Client: My target is the bacterial large ribosomal subunit protein uL23.

Target sequence: MSQQHELYRILRRPIVTEKSLRGTEKNNQYTFEVSVDASKQEIRAAVEKLFGVEVISVQTRNRLGKVRRLGRFEGRRSASKQAVVRLKEGQSLAILEQ

Starting nanobody, numbered sequentially along the chain: DVQLVESGGGLVQPGGSLRLSCAASGFAVRRNQMGWFRQAPGKEREFIGAIIHALGLVFYAISEKGRFTISRDNSKNTLYLQMNSLRPEDTAVYYCAKLRGGGVQNPENVEYWGQGTLVTVSS

This is the structural model for those sequences.
Amino acid sequence: MSQQHELYRILRRPIVTEKSLRGTEKNNQYTFEVSVDASKQEIRAAVEKLFGVEVISVQTRNRLGKVRRLGRFEGRRSASKQAVVRLKEGQSLAILEQ
Amino acid sequence: DVQLVESGGGLVQPGGSLRLSCAASGFAVRRNQMGWFRQAPGKEREFIGAIIHALGLVFYAISEKGRFTISRDNSKNTLYLQMNSLRPEDTAVYYCAKLRGGGVQNPENVEYWGQGTLVTVSS
């Protein structure tokens, strides 16, 4: 059973910016890049299963891909999806250094 | 063969610090989900924290926030647990673990356990 592969198909990486760190400090919110096709329910389940935590809310935002040129053609990079996940108080994550 | 060998346990006074090491063989710590658990006398094995390799994160149990730090040294294939501000309730056998995946807090998802190292916090 490859349940861990499914979790990491949905959750791709943490997004660390000044805004996301402020959300972490104030509201226990963590921002992830997720699969474009992932629903809020799938994101919640992936986070709850991986970390064994209670998710209070999930908010998602779709971002349009950047327009790119390939020779004389113009195309759009694939869209991305971000999820802001609020965890029950007292849970914490740290970025793995090095 | 997979082997995990913890070291660094011992007697320490309340408020003190201790660093535990877990030397791994048979697999690369860098490429695996690794964690620390502990078991106090008469209690069930309790999750401390884990490196989530695929996400580049370290996740800590709620009770350990701020006092414990998990790190690794890939050149030595070694996982570390730095423990600060130790209290008598931290007295336990500490176990290094190679995790299978899925829920990191559940001891039943551990693929391999170390033999443990005893930490005693007492004046």
């Amino acid at each position: 059973m490859s349940q861990q592969h499914e979790l990491y198909r949905i959750l791709r990486r943490p997004i660390v910016t000044e805004k996301s760190l402020r959300g972490t400090e104030k509201n226990n919110q963590y921002t992830f890049e997720v699969s474009v096709d992932a629903s809020k329910q799938e994101i919640r389940a992936a986070v709850e299963k991986l970390f064994g935590v209670e998710v209070i809310s999930v908010q998602t935002r779709n971002r349009l891909g950047k327009v790119r040129r390939l020779g004389r053609f113009e195309g759009r990079r694939s869209a991305s999806k971000q999820a802001v996940v609020r965890l029950k108080e007292g849970q914490s994550l740290a970025i793995l250094e090095q | 063969d997979v082997q995990l060998v913890e070291s660094g346990g011992g007697l320490v006074q309340p408020g003190g610090s201790l660093r535990l090491s877990c030397a791994a063989s048979g697999f690369a710590v860098r490429r695996n989900q690794m964690g620390w658990f502990r078991q106090a006398p008469g209690k069930e094995r309790e999750f401390i924290g884990a490196i989530i390799h695929a996400l580049g994160l370290v996740f800590y149990a709620i009770s350990e926030k701020g006092r414990f730090t998990i790190s690794r040294d890939n050149s030595k294939n070694t996982l570390y647990l730095q423990m600060n501000s130790l209290r008598p309730e931290d007295t336990a056998v500490y176990y290094c673990a190679k995790l299978r995946g899925g829920g990191v807090q559940n001891p039943e998802n551990v693929e391999y356990w170390g033999q443990g190292t005893l930490v005693t916090v007492s004046s």

Consultant: The structures and binding effects here, however plausible, are computed rather than measured.

Client: The first step is G102Y in the binder's CDR3, where glycine only grazes target Q4, L7 and L50. Would ordering it give me a better binder?

Consultant: No, an equivalent one is predicted, so the starting design remains the running best. The tyrosine rests against target Q3, and the backbone of binder G101 gains a hydrogen bond to target Q4. However, binder V104 loses contact with target F51, so gains and losses may cancel.

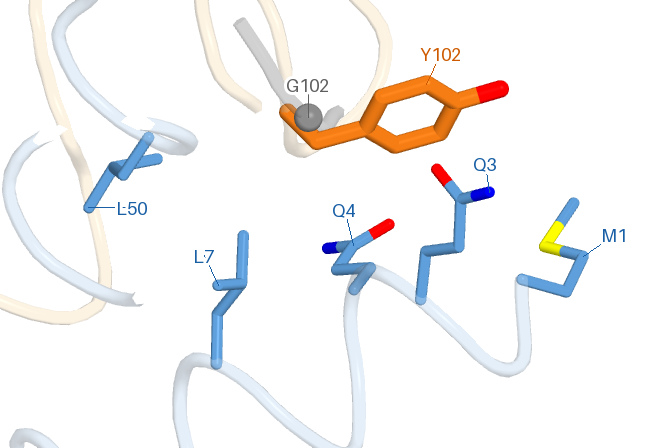
G102Y near target Q3, Q4, L7 and L50, with the old residue gray, the new one orange and target residues blue. Only one of the repeated predictions is pictured each time, with dashes for its possible hydrogen bonds; some don't hold up in repeat predictions, and the text doesn't count them.

Client: Binder L57, in CDR2, lies against target P14 and I95. Judge L57H: does binding drop?

Consultant: Yes, predicted binding drops sharply, and the variant has no reliable placement on the target. These nonpolar neighbours probably suit leucine much better than a polar ring.

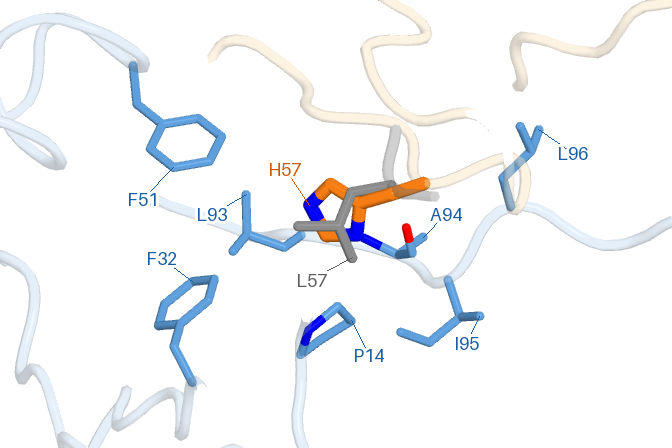
L57H laid onto the earlier design's pose, near target P14, F32 and I95.

Client: Binder V58, also in CDR2, forms a backbone hydrogen bond with target A94 and touches L96. What does V58T do to complex formation?

Consultant: It is predicted to be disfavoured, with no dependable bound arrangement. Threonine is nearly the same shape as valine, so the likely cost is replacing a methyl with a hydroxyl beside the target's leucine.

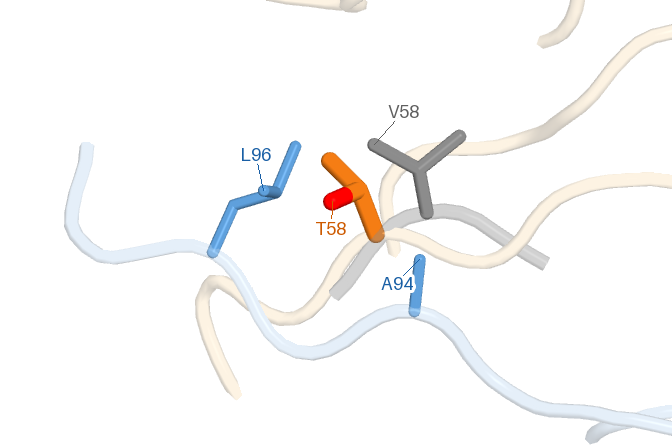
V58T with target A94 and L96.

Client: In CDR2, binder F59 sits against target F51, V53, Q91 and L93. Before I put F59W on the order sheet, does it hurt binding?

Consultant: Yes, modelled binding suffers badly, and the nanobody's position becomes uncertain. The larger double ring may not fit among those residues.

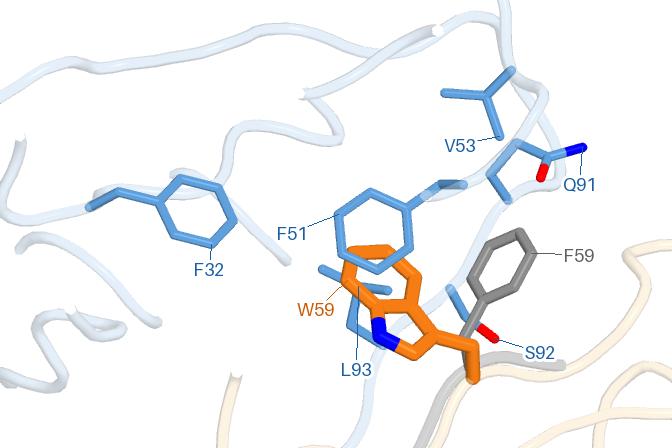
F59W laid onto the earlier design's pose, near target F51, V53, Q91 and L93.

Client: Binder G103, in CDR3, just brushes target K49 and L50. Would G103N give me a better binder than I have now?

Consultant: Yes, a better one is predicted, and G103N joins the running best. The asparagine only skims target K49, L50, F51 and G52, but binder S63 gains a backbone hydrogen bond with target G90. The local contacts explain little; replacing a flexible glycine may steady the loop.

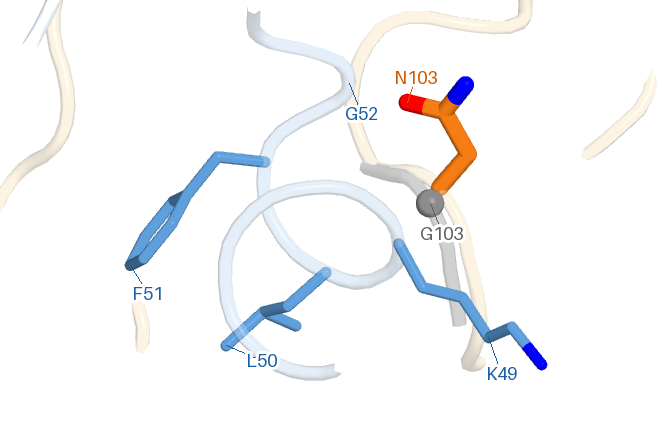
G103N with target K49, L50, F51 and G52.

Client: In the same loop, binder G101 makes only faint contact with target Q4. Does binding drop with G101E?

Consultant: Yes, it is expected to drop. The glutamate meets target Y8, and binder I62 touches target G90, but binder I52 loses target Y8 and the new hydrogen bond from binder S63 disappears. Accommodating the side chain may shift the nanobody unfavourably.

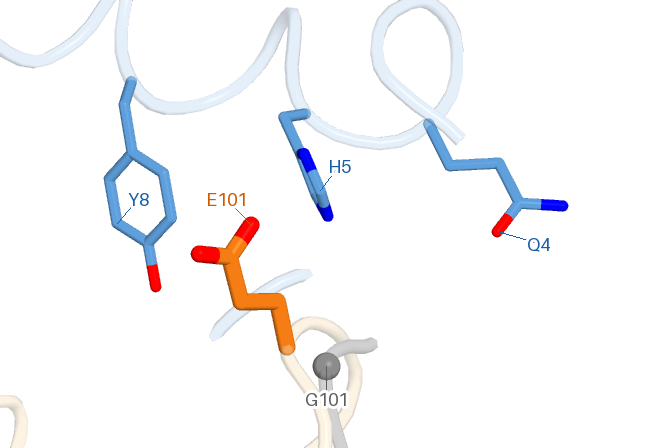
G101E with target Q4, H5 and Y8.

Client: Binder Q105, in CDR3, hydrogen-bonds to the backbone of target F51 and G52 and leans on F51. Predict the effect of Q105Y on complex formation.

Consultant: It is predicted to be strongly disfavoured, and no trustworthy bound structure emerges. A rigid aromatic ring probably cannot reproduce the hydrogen bonds of glutamine's flexible, amide-tipped side chain.

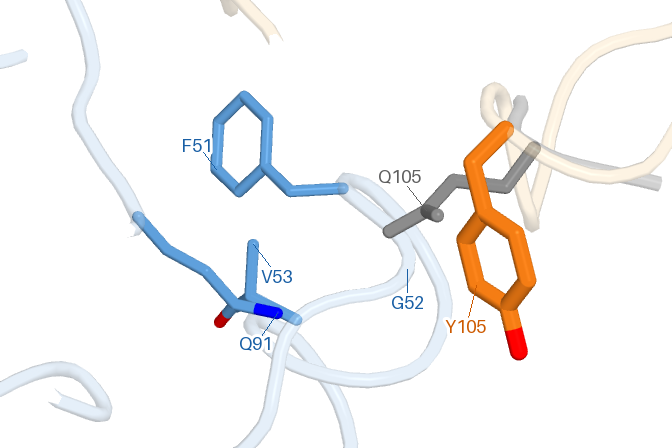
Q105Y with target F51, G52, V53 and Q91.

Client: Its neighbour, binder V104, bonds backbone to backbone with target L50 and contacts F51. Before I order V104M, does it hurt binding?

Consultant: Yes, predicted binding suffers, and the new contacts are too uncertain to describe. Methionine is also nonpolar, which suggests that valine's compact, branched shape matters here.

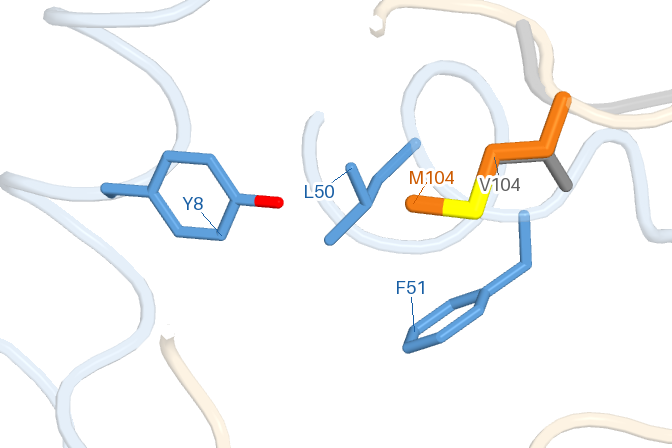
V104M with target Y8, L50 and F51.

Client: Binder F59 still lies against target F51, V53, Q91 and L93. Would ordering F59T give me a better binder?

Consultant: Yes, a far better one by prediction, so the running best now carries G103N and F59T. Threonine still touches target F51 and adds a hydrogen bond to its backbone. Elsewhere, binder F47, I52 and L55 gain contacts with target G52, L50 and F51 respectively, while binder Q33 and I52 lose target Y8, and binder L55 loses target L11. Given the tryptophan result, a small hydrogen-bonding residue probably lets the surfaces settle closer around target F51.

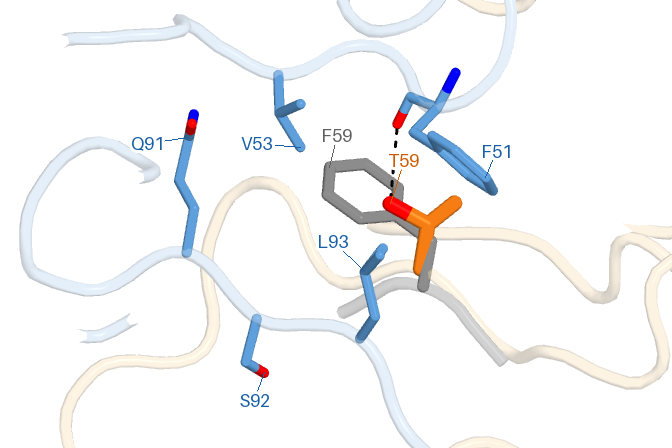
F59T with target F51, V53, Q91 and L93.

Client: Back at binder V58, with its backbone bond to target A94 and its contact with L96, judge V58W: does binding drop?

Consultant: Yes, it falls steeply in the prediction, leaving no convincing placement. Tryptophan's bulk may disrupt the backbone pairing. Together with V58T, this suggests the position needs something both small and nonpolar.

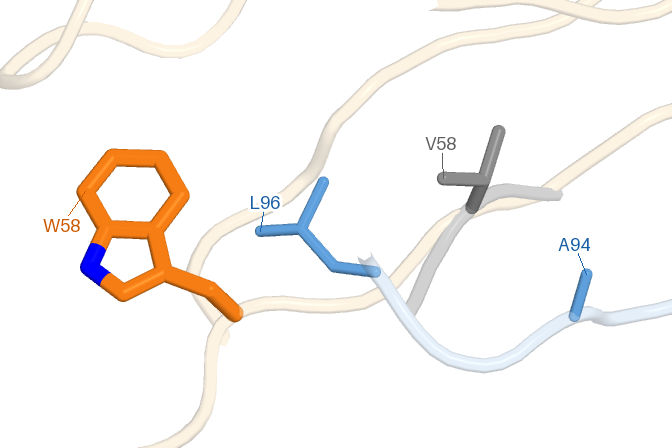
V58W laid onto the earlier design's pose, beside target A94 and L96.

Client: Binder V104 now has a backbone hydrogen bond with target K49 and rests on L50 and F51. How does V104E affect complex formation?

Consultant: It is predicted to be heavily disfavoured. The glutamate scarcely reaches target K49. Binder Q33 regains its hydrogen bond to target Y8, but binder F47 loses target G52 and binder A61 loses a hydrogen bond to target Q91. A longer, charged side chain probably suits this nonpolar patch poorly, despite the nearby lysine.

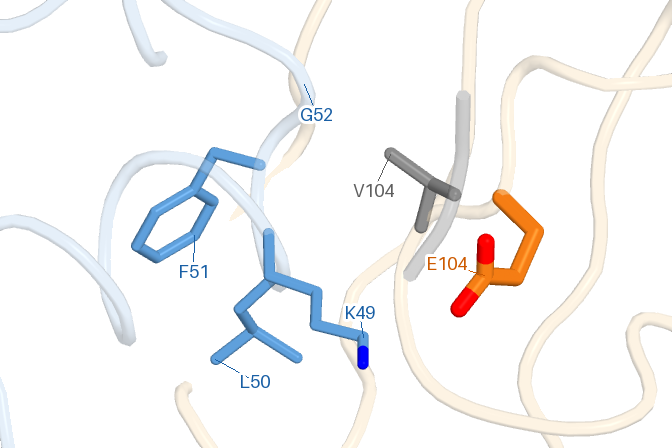
V104E with target K49, L50, F51 and G52.

Client: In CDR2, binder I52 nestles against target L50 and F51. Before I order I52H, does it hurt binding?

Consultant: Yes, computed binding suffers greatly, with no reliable arrangement of the complex. As at binder position 57, histidine's polar ring seems a poor match for a hydrophobic surface.

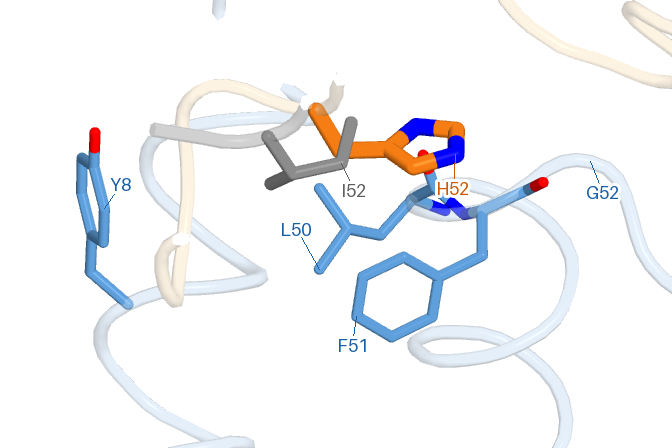
I52H with target Y8, L50 and F51.

Client: Binder G102 lightly brushes target Q4, L7, K49 and L50. Would G102V give me a better binder?

Consultant: Yes, a better one is predicted, and G102V joins G103N and F59T in the running best. Valine sits against target Q3, Q4 and L7 in a helix. The backbone bond with target K49 passes from binder V104 to N103, which stops packing against that lysine, and binder I52 loses target L50. A compact branch may fit this helix better than tyrosine, though G102Y belongs to a different background.

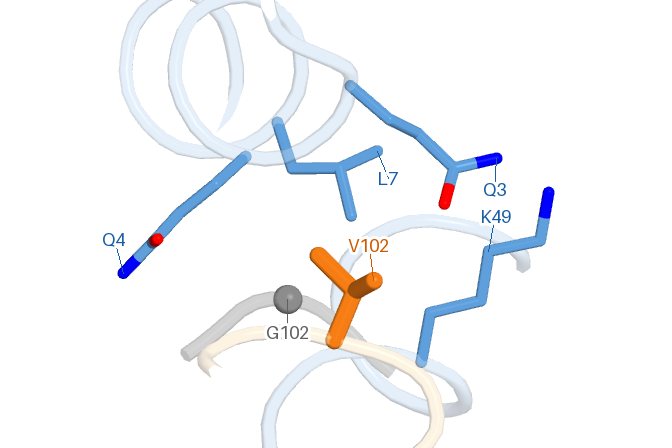
G102V with target Q3, Q4, L7 and K49.

Client: Binder L55, in CDR2, contacts target Y8 and F51. Judge L55F: does binding drop?

Consultant: No, predicted binding holds about steady, and the running best keeps leucine. The ring retains both contacts and also reaches target L11, R12, R13 and L50. The contacts alone do not explain why this broader reach brings no benefit.

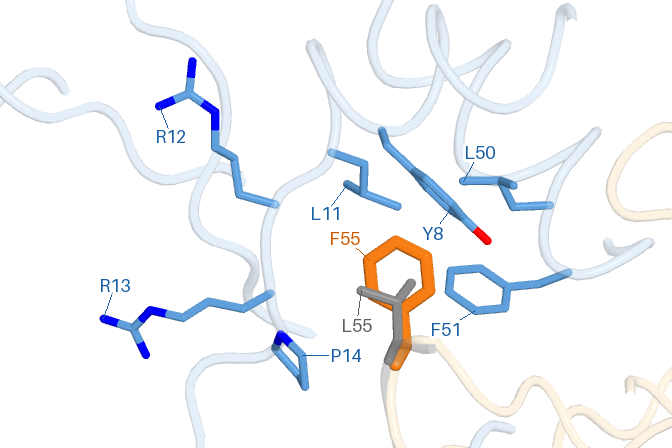
L55F with target Y8, L11, R12, R13, L50 and F51.

Client: Binder I52 now rests only on target F51. What do you predict for complex formation with I52V?

Consultant: It is predicted to be essentially unaffected, so isoleucine stays. Valine keeps the same contact. Alongside I52H, this suggests that aliphatic character matters more than the extra carbon.

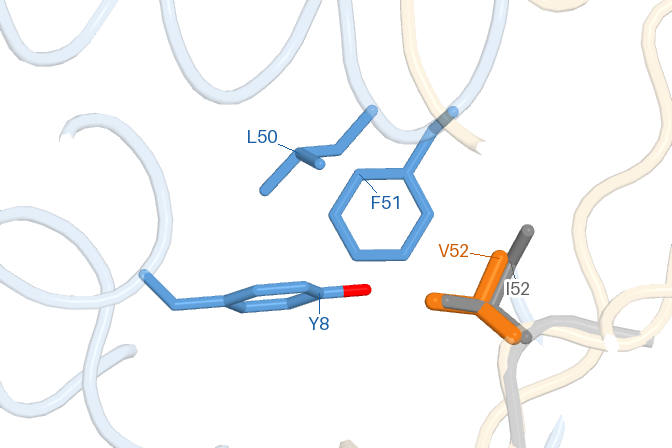
I52V with target Y8, L50 and F51.

Client: Binder H53, in CDR2, hardly meets target L96. Before I put H53I on the order sheet, does it hurt binding?

Consultant: No, the substitution is predicted to be essentially neutral, and it is not carried forward. Isoleucine makes no consistent target contact, so this position probably contributes little.

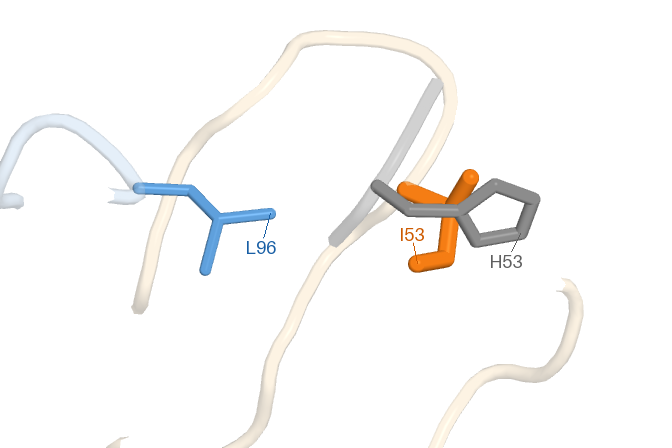
H53I with target L96.

Client: Binder T59 touches target F51 and hydrogen-bonds to its backbone. Would ordering T59K give me a better binder?

Consultant: No, a far worse one is predicted, without a credible bound position. The long, charged lysine probably forfeits threonine's close hydrogen bond and crowds the site.

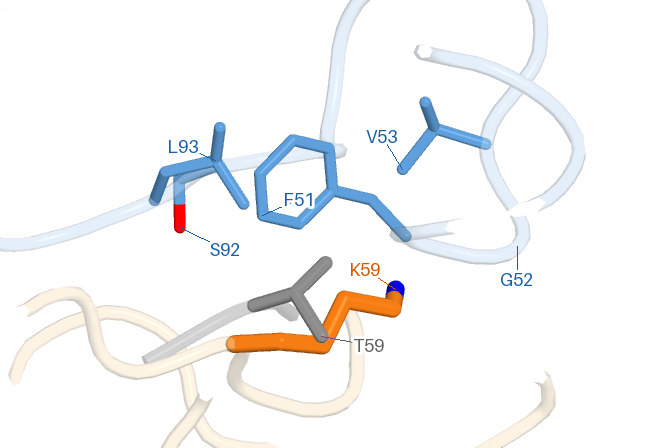
T59K with target F51, G52, V53, S92 and L93.

Client: Which design comes out best overall?

Consultant: The one carrying F59T, G102V and G103N. It is predicted to bind far better than the starting design, and its interface is modelled with confidence.

Its sequence is: DVQLVESGGGLVQPGGSLRLSCAASGFAVRRNQMGWFRQAPGKEREFIGAIIHALGLVTYAISEKGRFTISRDNSKNTLYLQMNSLRPEDTAVYYCAKLRGVNVQNPENVEYWGQGTLVTVSS

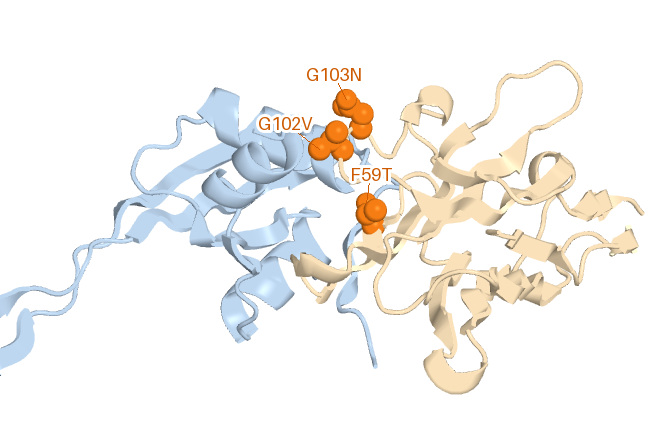
The final complex, with the target pale blue, the binder pale orange and side chains that differ from the start as orange spheres.

Client: So what does this target want from a binder?

Consultant: The predictions favour backbone pairing supported by modestly sized nonpolar side chains. Binder G56, V58, Y60 and S63 form backbone hydrogen bonds with target L96, A94, S92 and G90 respectively. Along that stretch, valine is favoured at binder position 58, and leucine at 57, where it meets target P14, F32, F51 and I95.

Target F51 is the hub, touched by binder I52, L55, L57, T59 and V104. The largest predicted gain comes from threonine at 59, a small side chain able to hydrogen-bond to the target's backbone. Binder position 52 accepts isoleucine or valine, and 55 accepts leucine or phenylalanine. In CDR3, the predictions favour valine at 102 against the target's helix, asparagine at 103, and keeping V104 and Q105.

They argue against histidine at binder positions 52 and 57, polarity or bulk at 58, large side chains at 59, glutamate at 101, longer or charged residues at 104, and tyrosine at 105. Close fit and matching chemistry appear to matter more than how many target residues a side chain reaches.